Student: The target is a DUF4326 domain-containing protein from a Streptomyces species, with this sequence: MARRTDRQIALGAPTRIQRSRTKGWRAPAGALYVGRGSRWGNPYVVTQLGQEHAVIDSRTTGVIFSSDSEPKARRVACTWYRAWLSSQPGLLAAVRRQLGGHDLMCWCPLPEPGDPDHCHAAVLLEHANDQEKTRA

The starting design is an 81-residue minibinder: EERDRYKFRFRLYLKNGLRIYIDVDKNGRVTLYYKSRRASKRAIRAALAELSEIMPAVLDEEELRHFYRELRRVLREIDEE

Backbone model:
Amino acid sequence: MARRTDRQIALGAPTRIQRSRTKGWRAPAGALYVGRGSRWGNPYVVTQLGQEHAVIDSRTTGVIFSSDSEPKARRVACTWYRAWLSSQPGLLAAVRRQLGGHDLMCWCPLPEPGDPDHCHAAVLLEHANDQEKTRA
Amino acid sequence: EERDRYKFRFRLYLKNGLRIYIDVDKNGRVTLYYKSRRASKRAIRAALAELSEIMPAVLDEEELRHFYRELRRVLREIDEE
């Protein structure tokens, strides 16, 4: 009936997972952690400073963005990660080699259905599993 | 007062002391400016060009239209200095 979305055919395709501290929760077999502390982590950190949400470049400790909207700050952090990662050919090669085919997990909340995922793990999934763009 | 005028703002710290500022006020108007100590005109133009490729992902259509107008103004001012 509805051949509407790639999500319906993505059964078994690598997905972004939210890691949980809930009792009994276990990472799916084969899932890889890509959050803070891993080599894959987003250097652009969203944090709350007073009434605002800031994006901080953790490498310089400089605030690059501020807003009263946390979703906006997360979108900015993800956008900056995407641009930065695209300029990192060695890391991109490692992403394709080491992360392809794996579910990727971090602590970020999952988006509402139909909304974009403003987590760096979604950017990693895209690069790790999108071999046709480089060949086609 | 100025803190209350904006919806969000960017402060970008780049090489050679180049800083680029983008303020978006509550009416969606954009102000773009920079401060530089050692960055060449070529480096400033390159940074602004790179920024213009990223900003569509984080601005709505009205904000982006204002951003491009500010970008043209700033690039013209760089040429006149």

Where on the target does it sit?

Tutor: It pairs its first strand with the target strand carrying I64, F65 and S66, and lays its first helix against the target helix carrying K72, V76, T79 and W80. All structures and outcomes here come from comparing computer predictions of the interface, and none is measured.

Student: The first candidate is R11L. Binder R11, in the first strand, shares a backbone hydrogen bond with target I64. What happens?

Tutor: The modelled interface deteriorates, so the starting design remains the reference, meaning the best design so far. Leucine keeps the backbone bond, and the contacts do not explain the loss.

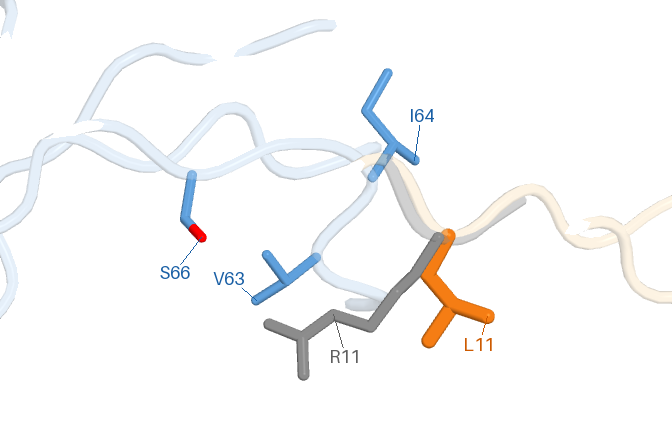
R11L is shown near target V63, I64 and S66, with the old side chain gray, the new one orange and target residues blue. These views use one predicted model apiece and draw its polar contacts as dashes; the text goes by what most predictions agree on, which may be fewer bonds.

Student: Next along that strand, binder L12 rests against target W80. How does L12I fare?

Tutor: It is predicted to be deleterious. The binder can no longer be placed reliably. Isoleucine is just as hydrophobic but branches closer to the backbone, so shape may matter here.

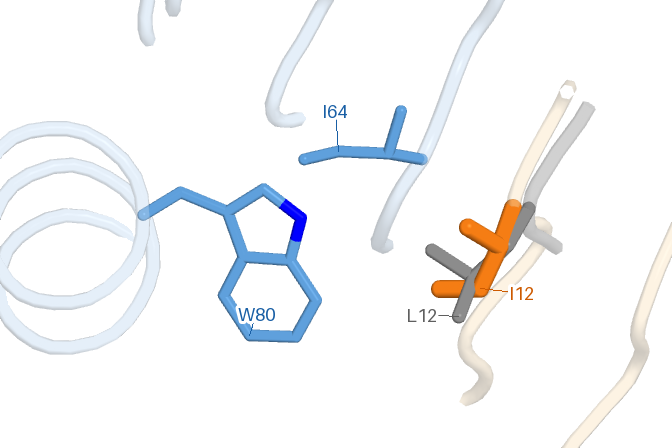
L12I is shown with target I64 and W80.

Student: M55, in the binder's first helix, only grazes target W80. What about M55F?

Tutor: That is computed to be strongly unfavorable. No dependable binding arrangement emerges. Perhaps a rigid ring cannot fit where flexible methionine does.

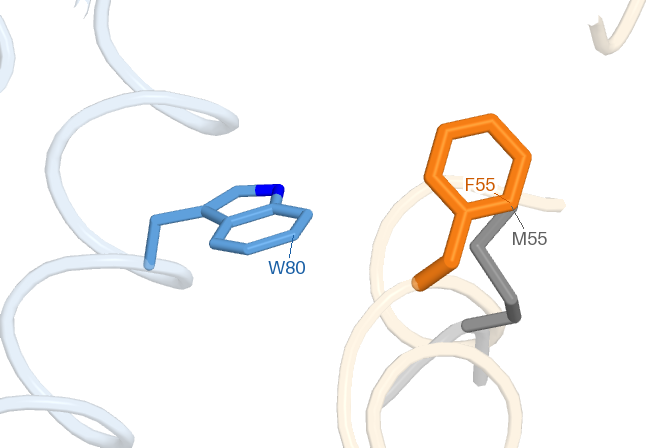
M55F appears beside target W80.

Student: Binder L51, in the same helix, lies against target W80. What does L51N do?

Tutor: It is predicted to destabilize the complex greatly. The binder's position becomes uncertain. A polar amide is probably a poor replacement for leucine against tryptophan's broad, largely nonpolar ring.

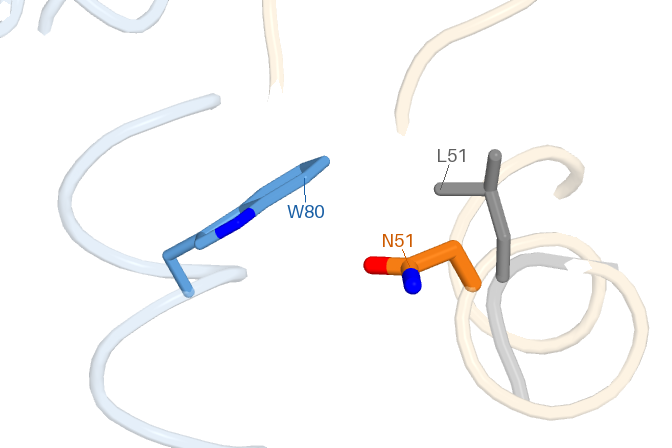
L51N is laid onto the reference's pose, beside target W80.

Student: K7E reverses a charge on the binder's strand, where lysine lightly brushes target S67 and D68. What follows?

Tutor: The candidate is predicted to bind far worse. Its placement is unreliable, so repulsion between the new glutamate and target D68 is only a plausible guess.

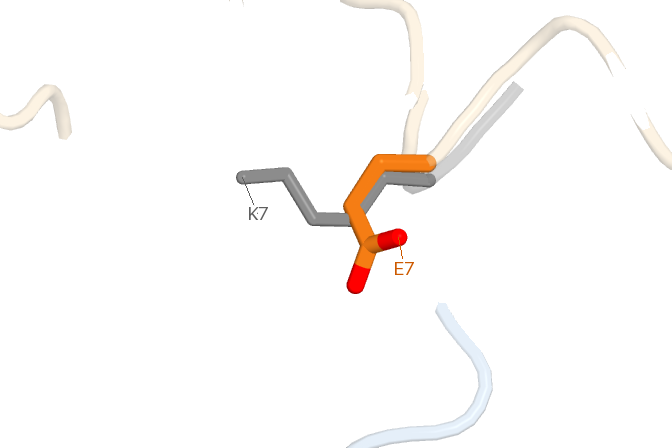
K7E is shown with no target residue close enough to draw.

Student: Back at binder L12, which contacts target W80, what comes of L12V?

Tutor: The modelled interface deteriorates sharply, and the docking is uncertain. Valine branches early, like isoleucine, and is also smaller, which suggests that leucine's reach and shape both count.

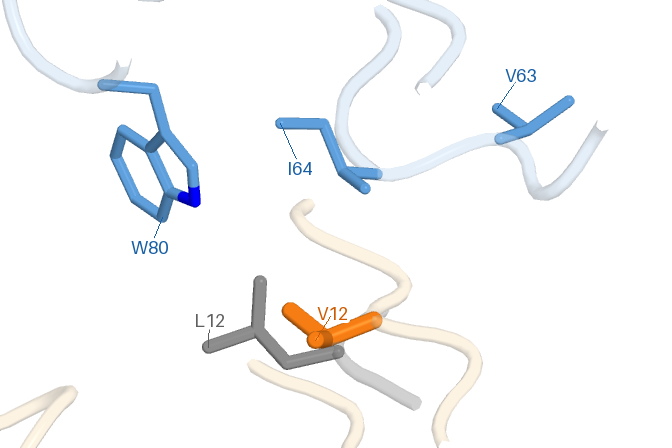
L12V is shown with target V63, I64 and W80.

Student: And R11N, at the binder position whose backbone pairs with target I64?

Tutor: It is predicted to be highly beneficial, and this candidate becomes the reference. Asparagine makes the same backbone bond, so the contacts leave the gain unexplained. Removing arginine's charge seems insufficient as a reason, since leucine does that too.

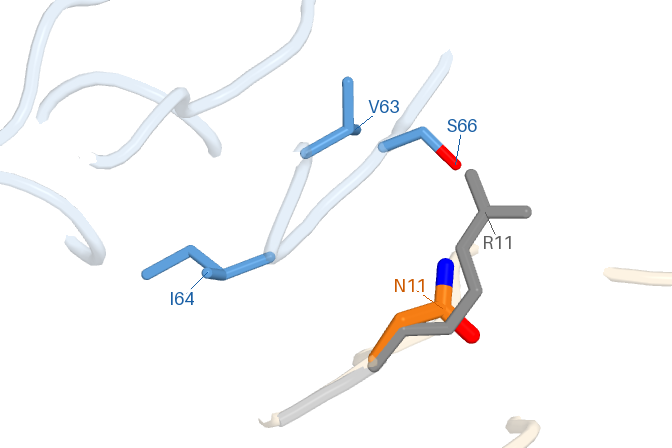
R11N appears near target V63, I64 and S66.

Student: With N11 carried forward, the next substitution is R9G. Binder R9 pairs backbone to backbone with target S66. How does glycine do?

Tutor: It is computed to be unfavorable. The backbone bond persists, and binder Y6 even gains hydrogen bonding to target S66, including its backbone. Glycine's flexibility may cost the strand more than those additions repay.

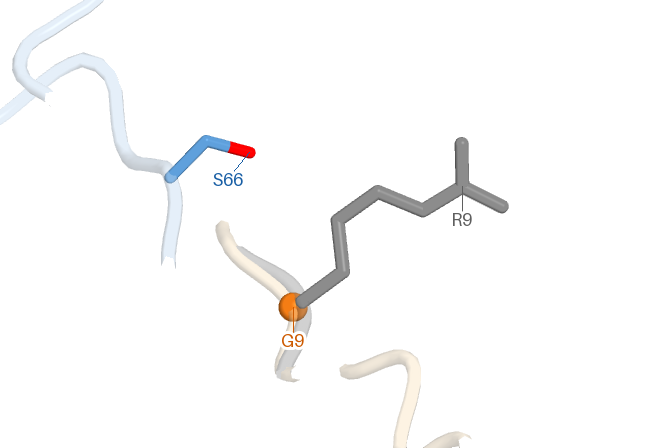
R9G is shown with target S66.

Student: In the binder's helix, I54 nestles against target W80 and A83. What is the effect of I54V?

Tutor: The design is predicted to bind much worse. Valine still meets target W80, but touches T79 in place of A83. Being a carbon smaller, it probably covers this stretch of helix less well.

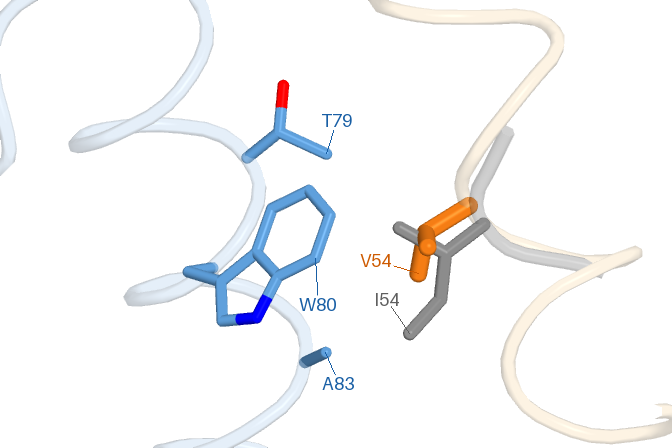
I54V is shown among target T79, W80 and A83.

Student: Binder V58 contacts target V76, T79 and W80, while its backbone hydrogen-bonds to target K72. What about V58A?

Tutor: That substitution is predicted to be severely deleterious, leaving no trustworthy placement. Alanine offers the same backbone groups, so the likely cause is the loss of the methyl groups that fill space against the target helix.

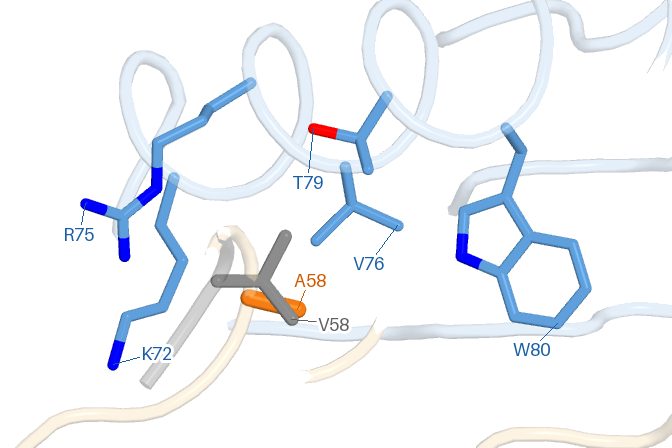
V58A appears with target K72, R75, V76, T79 and W80.

Student: From the binder's strand, F10 reaches target F65, V76 and W80. How does F10L compare?

Tutor: It is predicted to destabilize the complex markedly. The binding geometry is left in doubt. Phenylalanine bridges the target's strand and helix, and leucine may be too small to do so.

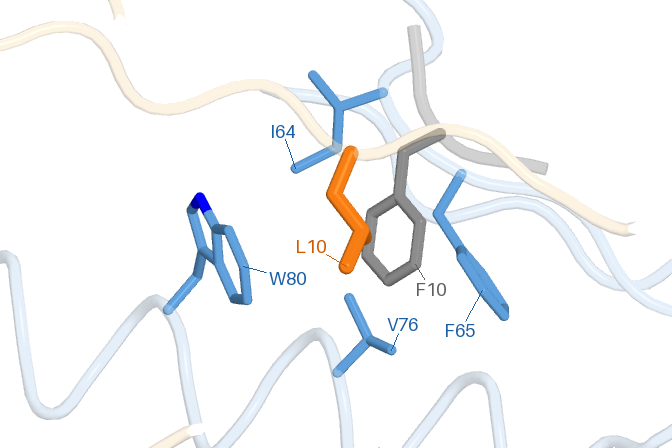
F10L is shown with target I64, F65, V76 and W80.

Student: What if that same ring, against target F65, V76 and W80, gives way to methionine in F10M?

Tutor: This too is computed to be very unfavorable, with no reliable docking. Both replacements are hydrophobic, so the target's aromatic patch seems to prefer a large, flat ring.

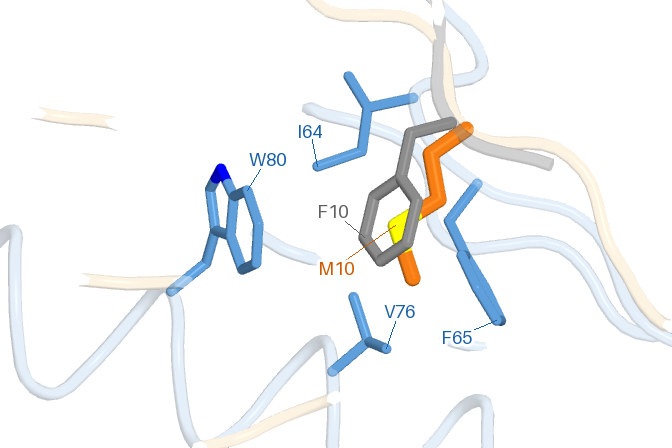
F10M is laid onto the reference's pose, near target I64, F65, V76 and W80.

Student: Binder N11 holds the backbone bond to target I64. What does N11G bring?

Tutor: A large deterioration of the modelled interface. The binder has no well-defined position. Glycine generally favors strands poorly, so it may loosen the segment that pairs with the target.

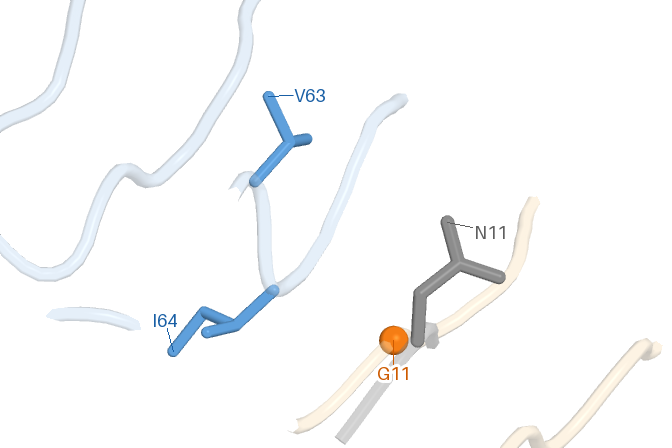
N11G appears beside target V63 and I64.

Student: R9F puts a ring where the binder's backbone bonds to target S66. What is the result?

Tutor: It is predicted to be about neutral, and the reference keeps R9. Phenylalanine preserves the bond and adds packing against target S66, with no clear benefit. Taken with R9G, this suggests the position tolerates quite different side chains if they support a strand.

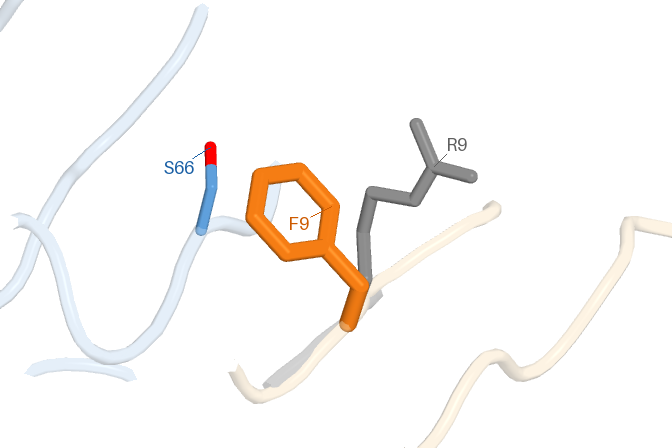
R9F is shown beside target S66.

Student: Binder F8, also in the strand, lies against target F65, S67 and K72. How does F8D turn out?

Tutor: The modelled interface improves, making this the reference, with both D8 and N11. Aspartate still touches target F65, and adds a hydrogen bond to S67 and a salt bridge with K72. A carboxylate probably suits this polar rim because it engages hydroxyl and ammonium groups that the ring only leans on.

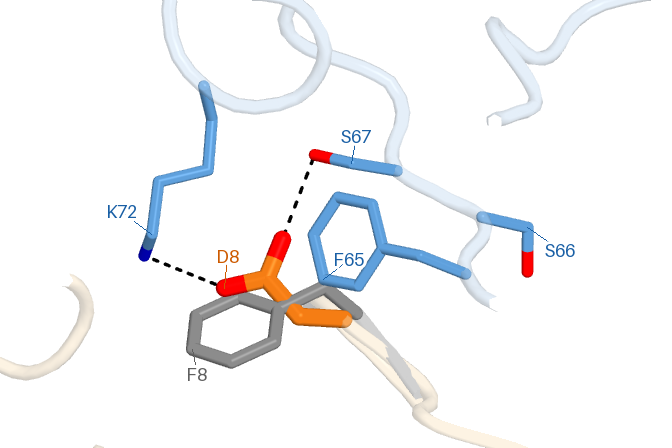
F8D is shown with target F65, S66, S67 and K72.

Student: On that background, what happens with N11A, where the binder's backbone meets target I64?

Tutor: The candidate is predicted to bind worse. The backbone bond survives, binder D8 gains packing against target K72, and binder Y13 hydrogen-bonds to the backbone of target V63. However, binder L12 and L51 both lose contact with target W80, which may outweigh those gains.

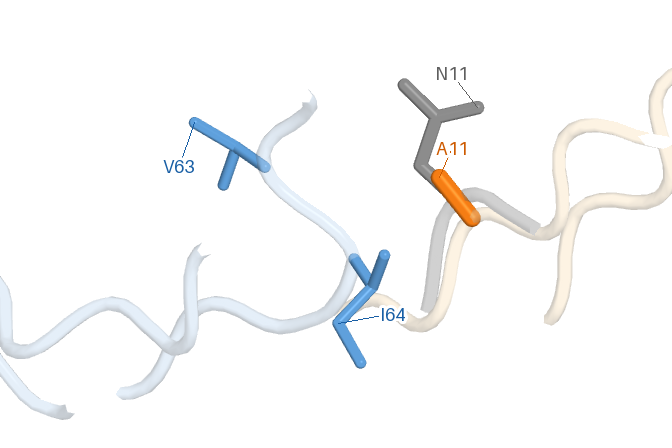
N11A appears with target V63 and I64.

Student: And L12R, replacing the binder leucine that sits against target W80?

Tutor: It is predicted to be strongly deleterious. Arginine still reaches target W80, but the binder shifts and its V58 loses contact with that ring. A long, charged side chain probably fits this nonpolar spot badly, consistent with the narrow preference that isoleucine and valine suggest.

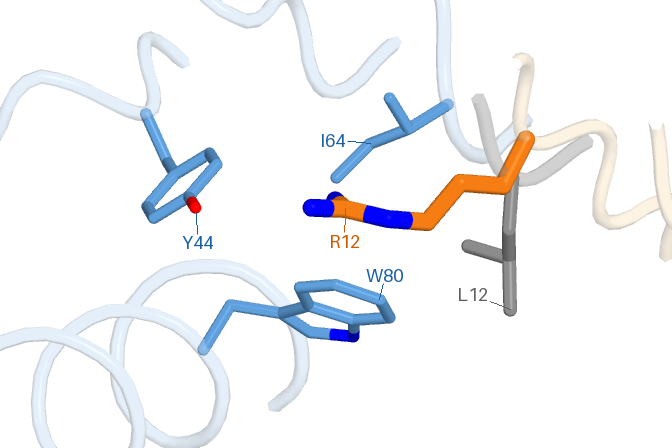
L12R is shown with target Y44, I64 and W80.

Student: Which design is best overall?

Tutor: The one carrying R11N and F8D, which is predicted to bind far better than the start and has a confidently modelled interface. Its sequence is: EERDRYKDRFNLYLKNGLRIYIDVDKNGRVTLYYKSRRASKRAIRAALAELSEIMPAVLDEEELRHFYRELRRVLREIDEE

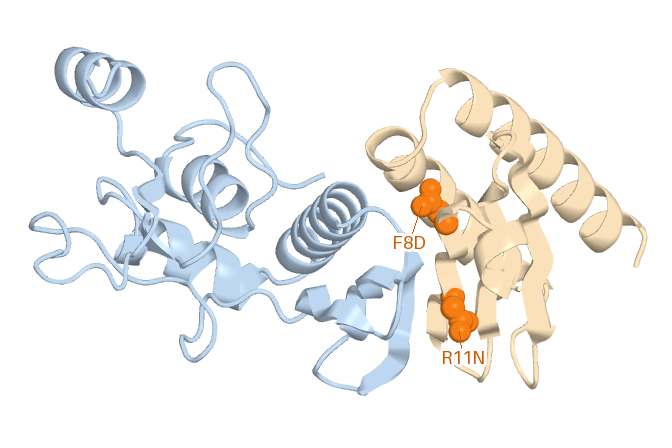
The whole final complex is shown with the target pale blue, the binder pale orange and the side chains that differ from the start as orange spheres.

Student: So what does this target want from a binder?

Tutor: The predictions favor a closely fitted hydrophobic cluster around target W80. On the binder, that means an aromatic F10, which also reaches target F65 and V76, leucines at 12 and 51, isoleucine at 54 and valine at 58. Beside this cluster, binder positions 9 and 11 pair through their backbones with target S66 and I64. Arginine and phenylalanine serve about equally at 9, while asparagine is the best residue tried at 11. At the rim, the predictions favor aspartate at binder position 8, facing target S67 and K72.

They disfavor shrinking or reshaping the cluster's side chains, putting polar or charged residues into it, and placing glycine in the pairing strand. Even lightly touching positions call for care, since glutamate at binder position 7 and phenylalanine at 55 are both computed to be very unfavorable.